Client: The target is the KH-like domain of the GTPase Der from Bifidobacterium longum: QRIPTGKLNAFLGKIQAAHPHPLRGGKQPRILFATQASTRPPRFVIFATGFLEHGYRRYIERSLREEFGFEGTPIQISVNIRE

The starting nanobody, numbered sequentially, is: QLQLVESGGGLVQPGGSLRLSCEASGFTLSTYGTAWYRQAPGKQRELVAFINDAGETLYADSVKGRFTISRDNAKNTVYLQMNSLRPEDTAIYYCAKYIFRSSGSGYLYWGKGTPVTVSS

Predicted structure:
């Protein structure tokens, strides 16, 4: 099961607007874009402006699972930080 | 043993073009994804372009419309076609291969880099 990159990024924009990442040292980490890197298991590569806290990563995982139907499936997320 | 070898860098005038190549041995470049990054003197490395396992591409805003990432699976090679080059594109360009371990963690394996200078 694969989510097209455009649909994935629109969704990630939506969930960030609904629940922004907390500030870290006066900055708000943001997801710049993401893509799905494999399907078995579903693996996602996220490019962000800063470190994403573990609770926020869980929020992303839960949101992806609920929206796209990965219930009962391990989702793997790898975050790359620009700075 | 794993190796990423970039080539195609050099000196070019503004408005010119270069084509960078990244040939892999010990990995299959179509698995997960491969990226081009660049690092200008005194700056942090930044993503330029990414191609995932399905061939979908992503670009930094600063290069959209000028750069194109592509992959030739038969040659296990990823390319970066750079057109309409500007002095701001001057940097060392790195190929990076996304690798996921069985534990689920992912990381980037980096090439050595190929320098690009855009200057009159």
């Amino acid at each position: 099961q694969r989510i097209p990159t455009g649909k994935l990024n629109a969704f990630l924009g939506k969930i960030q607007a609904a629940h922004p990442h907390p500030l870290r040292g006066g900055k708000q980490p943001r997801i710049l874009f993401a893509t799905q890197a494999s399907t078995r298991p579903p693996r996602f590569v996220i490019f962000a402006t800063g470190f994403l806290e573990h609770g926020y990563r869980r929020y992303i995982e839960r949101s992806l699972r609920e929206e796209f139907g990965f219930e009962g499936t391990p989702i793997q997320i790898s975050v790359n930080i620009r700075e | 043993q794993l190796q990423l070898v970039e080539s195609g860098g050099g000196l070019v005038q503004p408005g010119g073009s270069l084509r960078l190549s990244c040939e892999a041995s010990g990995f299959t470049l179509s698995t997960y994804g491969t990226a081009w990054y660049r690092q200008a003197p005194g700056k942090q490395r930044e993503l330029v372009a990414f191609i995932n396992d399905a061939g979908e591409t992503l670009y930094a805003d600063s290069v959209k419309g000028r750069f194109t990432i592509s992959r030739d699976n038969a040659k296990n090679t990823v390319y970066l076609q750079m057109n309409s080059l500007r002095p701001e594109d001057t940097a060392i360009y790195y190929c990076a291969k996304y690798i996921f371990r069985s534990s689920g963690s992912g990381y980037l394996y980096w090439g050595k880099g190929t320098p690009v200078t855009v200057s009159s």

Consultant: All structures and binding effects here are computed predictions, not measurements.

Client: What does Tyr32Leu + Gly106Thr do to the binder?

Consultant: In CDR1, Tyr32 lies against target Ala37, Ser38 and Arg43, hydrogen-bonding to the arginine. In CDR3, the Gly106 backbone bonds to target Ser78. The pair is predicted to impair binding severely, leaving no reliable pose. Lost polar contacts may matter, but neither replacement is isolated. The starting design remains the template, the best so far.

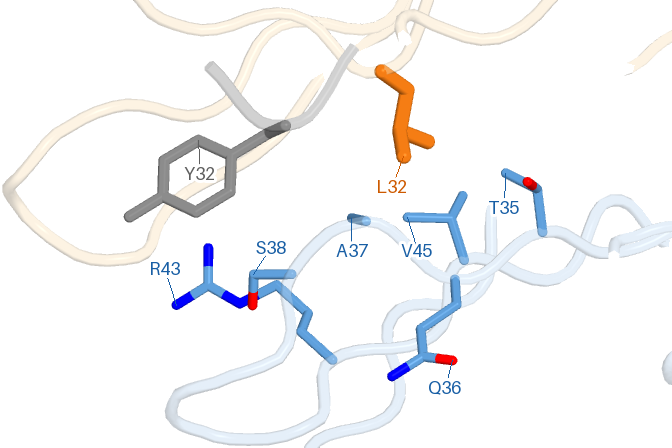
Tyr32Leu, with the old side chain gray, the new one orange, and target residues including Ala37, Ser38 and Arg43 blue. These views use one predicted model apiece and draw its polar contacts as dashes; only those that persist from model to model count as bonds in the text.

Client: What about Tyr32Val + Leu58Thr?

Consultant: This changes the same tyrosine along with CDR2's Leu58, which rests on target Thr5, Phe33 and Thr35. It is predicted to destabilize the complex greatly. No dependable arrangement emerges, perhaps because both smaller side chains cover less of the target.

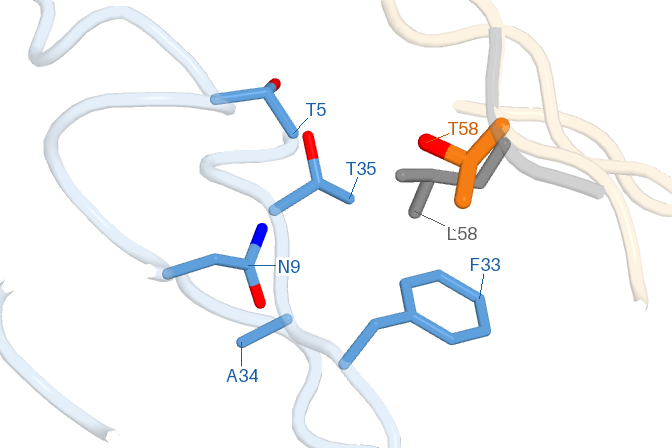
Leu58Thr beside target Thr5, Phe33 and Thr35.

Client: And Phe50Thr alone?

Consultant: Phe50 in CDR2 contacts target Thr35 and Phe47. Predicted binding is about unchanged, so the template stays. Thr50 makes no steady contact, while binder Tyr98 gains target Phe47 and loses Ser78. That rearrangement may compensate for the missing ring.

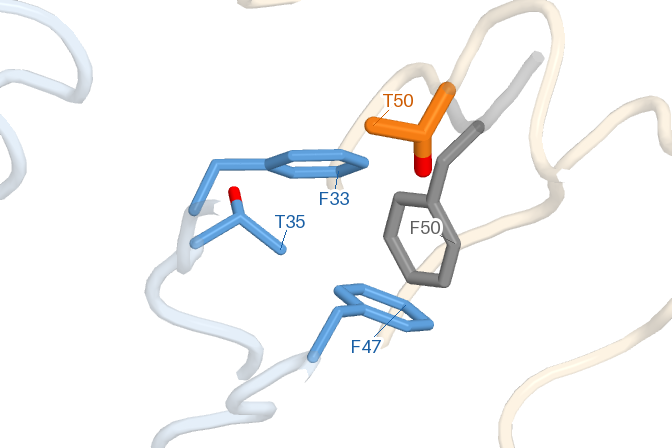
Phe50Thr near target Phe33, Thr35 and Phe47.

Client: How does Glu56Asn + Leu58Ile fare?

Consultant: Glu56 in CDR2 hydrogen-bonds to both the backbone and side chain of target Thr5, which Leu58 also touches. The variant is predicted to impair binding sharply, and its placement is uncertain. Shorter, neutral asparagine may fail to reproduce those bonds, though the pairing obscures the cause.

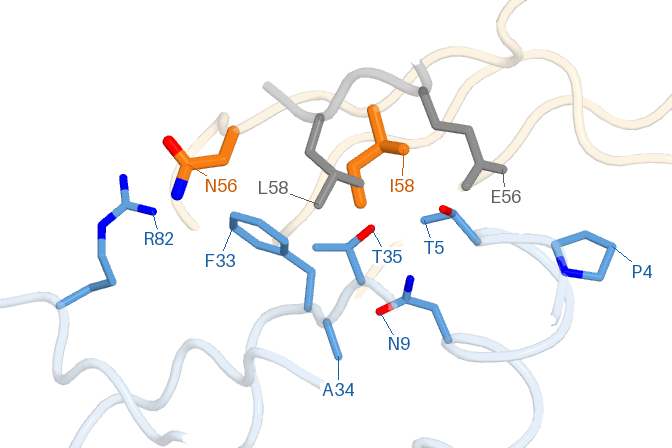
Glu56Asn + Leu58Ile with target Pro4, Thr5, Phe33 and Thr35.

Client: What happens with Asp53Asn + Phe100Asp?

Consultant: CDR2's Asp53 forms a salt bridge with target Arg2, and CDR3's Phe100 covers target Ala37, Arg43, Val45 and Ser78. Strong destabilization of the complex is predicted, with no trustworthy pose. Neutralizing the salt bridge could be costly, as could putting a charge against a partly nonpolar patch.

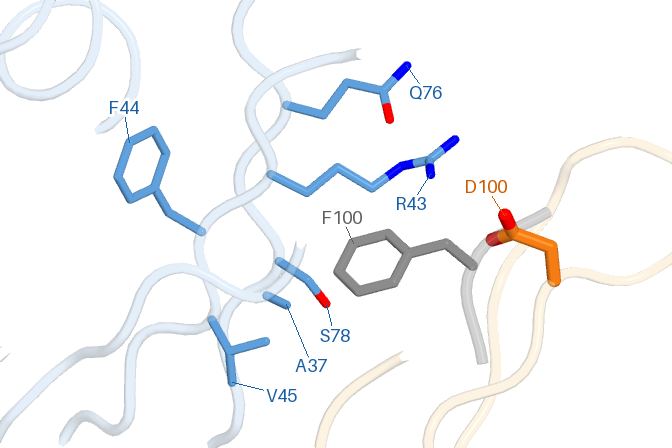
Phe100Asp, laid onto the template's pose, near target Ala37, Arg43 and Val45.

Client: And Asn52Tyr + Gly104Glu?

Consultant: Asn52 in CDR2 hydrogen-bonds to target Thr35 and the Gln36 backbone, while Gly104 in CDR3 grazes target Gln76. These replacements are predicted to impair binding greatly. Their contacts cannot be assigned, but tyrosine may be too bulky for the asparagine's close polar fit.

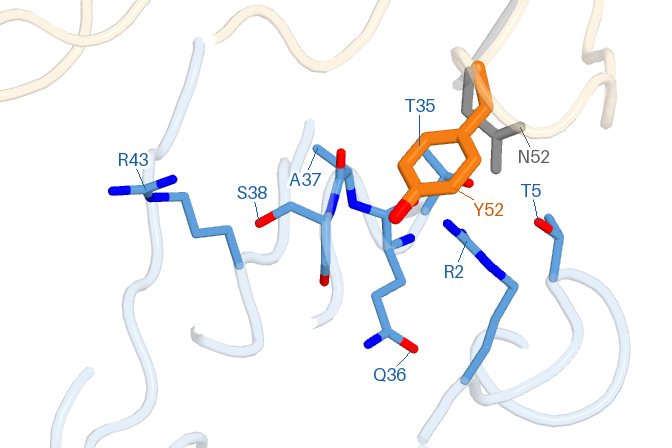
Asn52Tyr, laid onto the template's pose, beside target Thr35, Gln36 and Ala37.

Client: What comes of Tyr98Ile + Gly104Ser?

Consultant: CDR3's Tyr98 touches target Val45 and hydrogen-bonds to Ser78 and Asn80, while Gly104 is peripheral. Modelled binding stays about level, and the template is kept. Ile98 retains only Val45, and Ser104 brushes target Gln76 and Ile77. New contacts elsewhere, including binder Tyr37 with target Phe47 and binder Leu108 with target Asn80, may offset the losses.

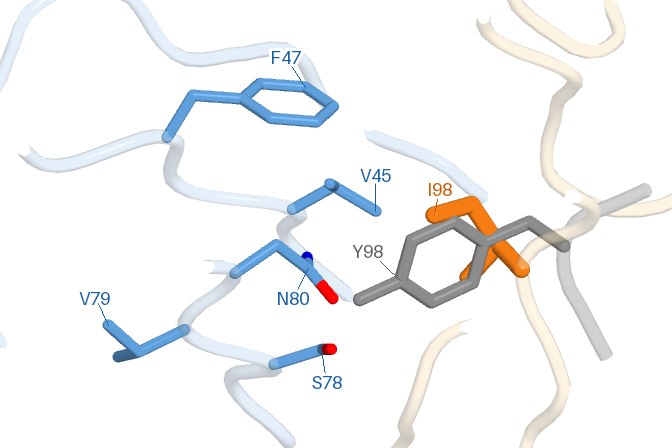
Tyr98Ile among target Val45, Phe47, Ser78 and Asn80.

Client: What about Tyr32Asp + Tyr59Phe?

Consultant: Tyr32 leans on target Ala37, Ser38 and Arg43, whereas CDR2's Tyr59 only skims target Phe33. This pair is predicted to improve binding and becomes the template. Asp32 forms a salt bridge with Arg43 and a hydrogen bond with Ser38, and binder Asp53 gains a backbone-to-backbone bond with target Ala37. Phe59 has no steady contact, so charge pairing is the likelier explanation, although it is not isolated.

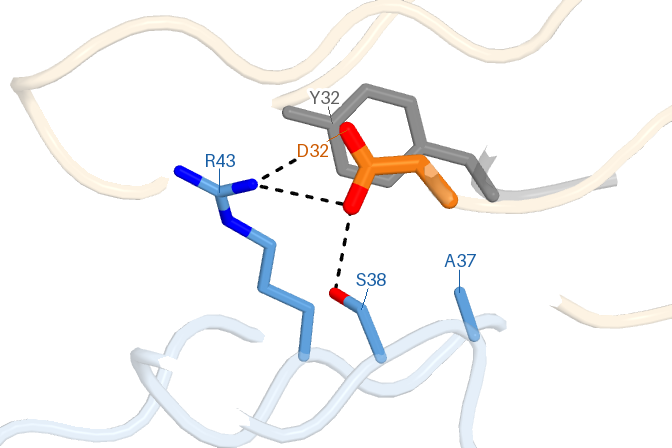
Tyr32Asp facing target Ala37, Ser38 and Arg43.

Client: How does Phe100Thr + Arg101Glu compare?

Consultant: In this template, Phe100 contacts target Arg43, Val45, Gln76 and Ser78, and the Arg101 backbone bonds to Gln76. The variant is predicted to destabilize the complex severely and has no well-defined pose. Losing the large nonpolar side chain, reversing the neighboring charge, or both could be responsible.

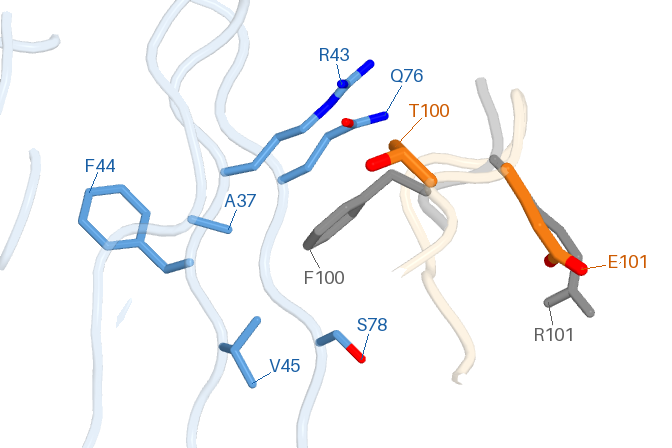
Phe100Thr + Arg101Glu, laid onto the template's pose, near target Arg43, Val45 and Gln76.

Client: And Glu56Leu + Ser103Ala?

Consultant: Glu56 holds target Thr5 through hydrogen bonds, while CDR3's Ser103 hardly reaches target Gln76. Binding is predicted to be greatly impaired, with no reliable placement. Leucine's side chain cannot accept hydrogen bonds, which makes it the likelier cause.

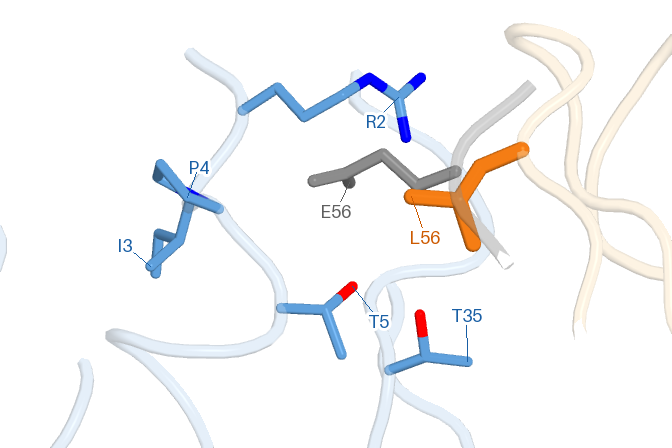
Glu56Leu beside target Ile3, Pro4 and Thr5.

Client: What does Phe50Tyr + Ser103Asn do?

Consultant: Here Phe50 rests on target Thr35, with Ser103 at the fringe by Gln76. The pair is predicted to impair binding. Tyr50 still meets Thr35, Asn103 has no lasting contact, and binder Arg101 loses its backbone bond to target Gln76. That loss, or a poorly accommodated hydroxyl, may explain the decline.

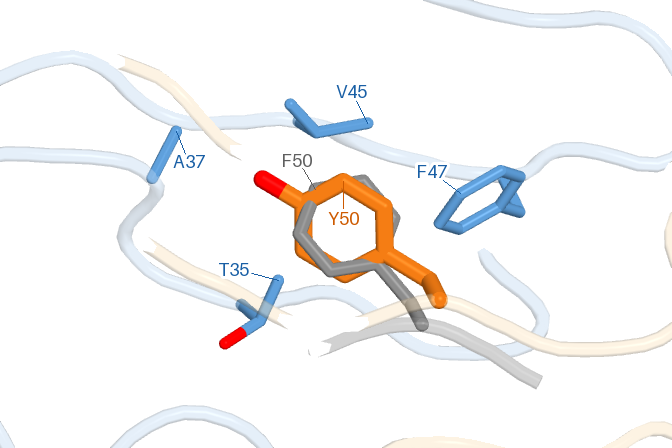
Phe50Tyr with target Thr35, Val45 and Phe47.

Client: And Glu56Thr by itself?

Consultant: This replaces only the glutamate bonded to target Thr5. It is predicted to destabilize the complex greatly, leaving the pose unresolved. Together with the asparagine and leucine variants, it suggests that this site needs glutamate's reach and carboxylate, and that polarity alone is insufficient.

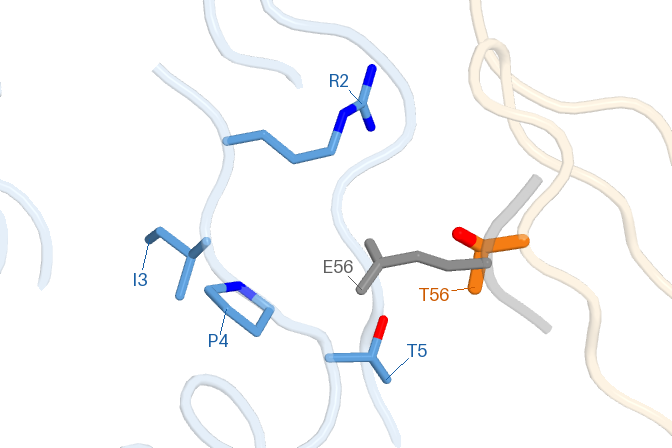
Glu56Thr near target Arg2, Ile3, Pro4 and Thr5.

Client: What about Leu58Arg?

Consultant: Leu58 now sits against target Phe33, Thr35 and Phe47. Arginine is predicted to impair binding severely. No credible pose remains, probably because a long, charged side chain suits this largely aromatic surface poorly.

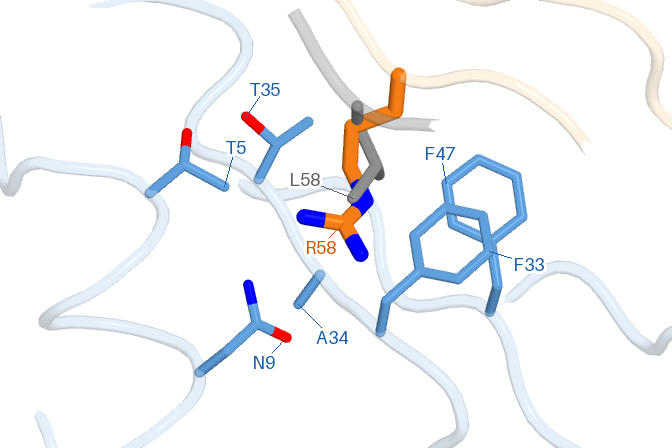
Leu58Arg beside target Phe33, Thr35 and Phe47.

Client: How does Gly33Ala + Leu58Phe fare?

Consultant: CDR1's Gly33 lightly touches target Ala37, and Leu58 occupies that aromatic patch. The prediction is a strongly destabilized complex with uncertain geometry. Both replacements add bulk, so crowding at either site is plausible.

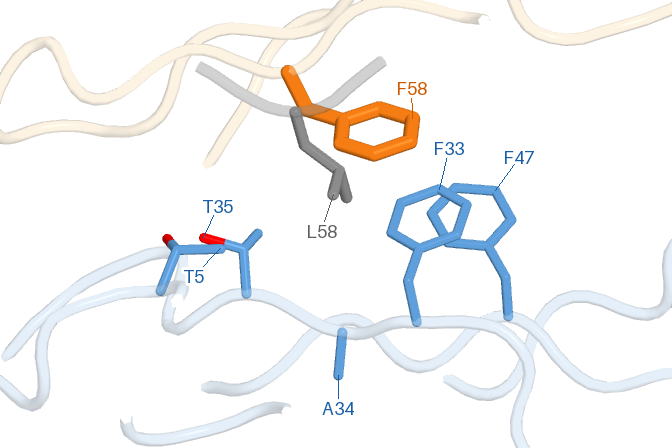
Leu58Phe near target Phe33, Ala34 and Phe47.

Client: And Leu58Ile alone?

Consultant: The leucine on target Phe33, Thr35 and Phe47 gives way to its isomer. Predicted binding is essentially the same, so the template stands. Ile58 keeps Phe33 and Thr35 and trades Phe47 for Thr5, suggesting that similar size and nonpolar character suffice. This also points toward Glu56Asn as the problem in their earlier pairing.

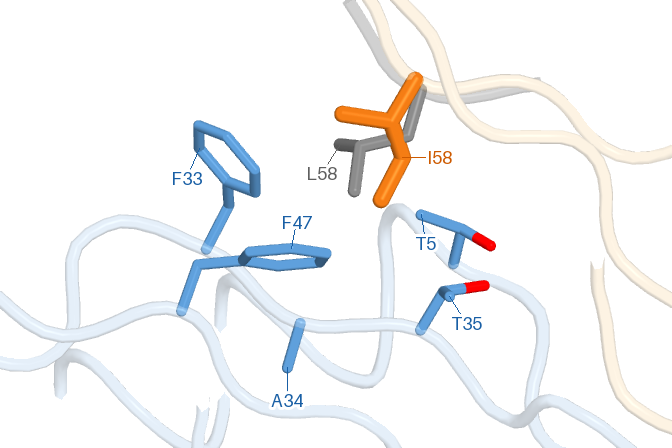
Leu58Ile with target Thr5, Phe33, Thr35 and Phe47.

Client: What happens with Leu58Ile + Gly106Tyr?

Consultant: The same leucine changes along with Gly106, whose backbone bonds to target Ser78. This variant is predicted to stabilize the complex and becomes the template. Ile58 contacts target Phe33, Thr35 and Phe47, while Tyr106 lies on target Ser78 and hydrogen-bonds to the Val79 backbone. Since Leu58Ile alone is neutral, the tyrosine probably supplies the gain, even though binder Tyr98 loses its bond to Ser78.

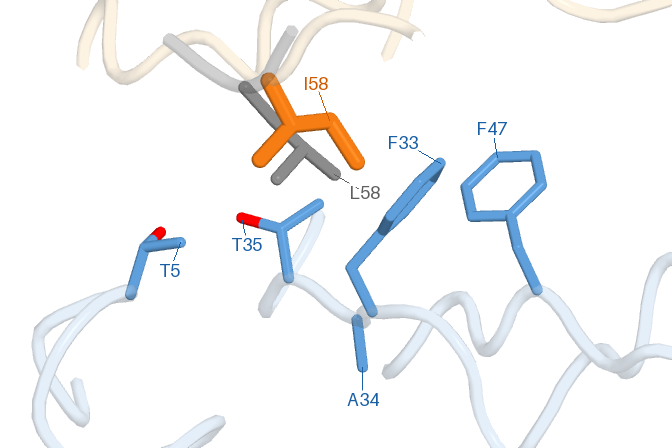
Leu58Ile among target Phe33, Ala34, Thr35 and Phe47.

Client: And Phe100Leu + Tyr106Pro?

Consultant: Phe100 now touches target Ala37 and Arg43, and Tyr106 engages Ser78 and Val79. The pair is predicted to impair binding. Leu100 meets target Arg43 and Val45, and Pro106 meets Ser78 and Asn80. Binder Gly104 picks up a backbone bond to Val79, but that apparently cannot make up for removing the aromatic rings.

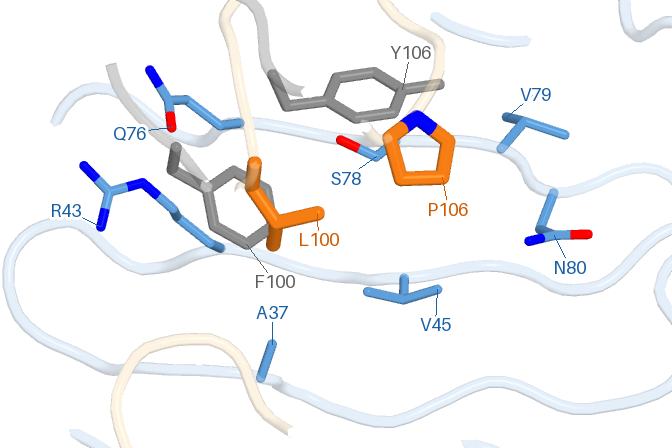
Phe100Leu + Tyr106Pro near target Arg43, Val45, Ser78 and Val79.

Client: What does Tyr98Phe do?

Consultant: In this template, Tyr98 contacts target Val45 and hydrogen-bonds to Asn80. Removing its hydroxyl is predicted to improve binding, making this the template. Phe98 rests against target Phe47, and the backbones of binder Ser102 and Gly104 gain bonds to target Gln76 and Ser78, respectively. The ring may find a better nonpolar partner while letting CDR3 settle along the target strand.

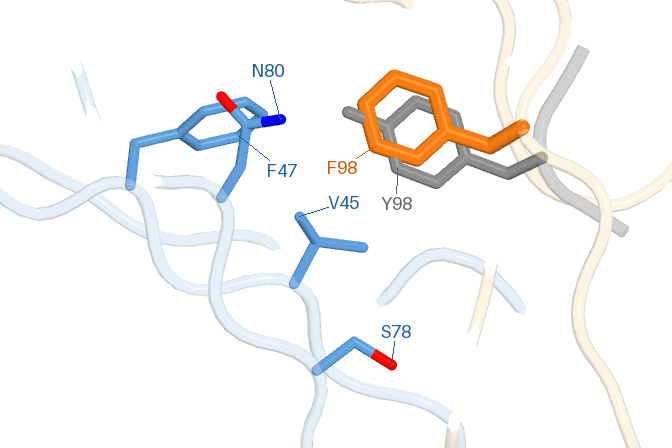
Tyr98Phe beside target Val45, Phe47, Ser78 and Asn80.

Client: What about Ile58Tyr + Gly104Leu?

Consultant: Ile58 covers target Phe33, Ala34 and Thr35, and Gly104 has that backbone bond to Ser78. The variant is predicted to destabilize the complex greatly. Tyr58 keeps Phe33 and bonds to target Arg82, while Leu104 reaches target Arg57, Arg58 and Ile77. However, binder Glu56 loses its bond to the target Thr5 backbone, and binder Leu47 leaves Phe33. The added bulk may shift the nanobody off its established contacts.

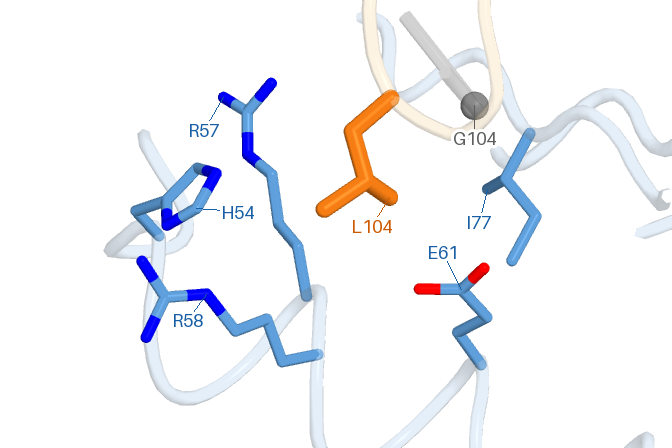
Gly104Leu, with the template laid onto the new pose, near target Arg57, Arg58 and Ile77.

Client: Which design is best overall?

Consultant: The one carrying Tyr32Asp + Leu58Ile + Tyr59Phe + Tyr98Phe + Gly106Tyr. It is predicted to improve binding greatly over the start, and its interface is modelled with confidence: QLQLVESGGGLVQPGGSLRLSCEASGFTLSTDGTAWYRQAPGKQRELVAFINDAGETIFADSVKGRFTISRDNAKNTVYLQMNSLRPEDTAIYYCAKFIFRSSGSYYLYWGKGTPVTVSS

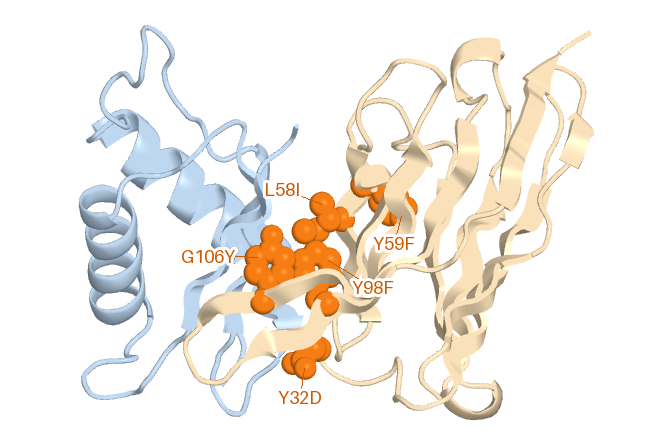
The whole final complex, with the target pale blue, the binder pale orange, and side chains that differ from the start as orange spheres.

Client: What does this target want from a binder?

Consultant: The predictions favor acidic side chains around a nonpolar center. Binder Asp32 pairs with target Arg43, Asp53 with target Arg2, and Glu56 hydrogen-bonds to target Thr5, with the glutamate having the most direct support. Compact, polar Asn52 bonds to the target strand at Thr35 and Gln36.

In the center, they favor leucine or isoleucine at binder position 58 against target Phe33, and phenylalanines at 98 and 100 against target Phe47 and the patch around Val45. Tyrosine at 106 suits the target strand from Ser78 to Asn80, whereas the ring at binder position 50 appears dispensable in the starting design.

They argue against shortening Glu56 or placing arginine at 58. With less certainty, because the replacements come in pairs, they also disfavor aromatic rings at 52 or 58, bulky side chains at 104, and smaller ones at 100.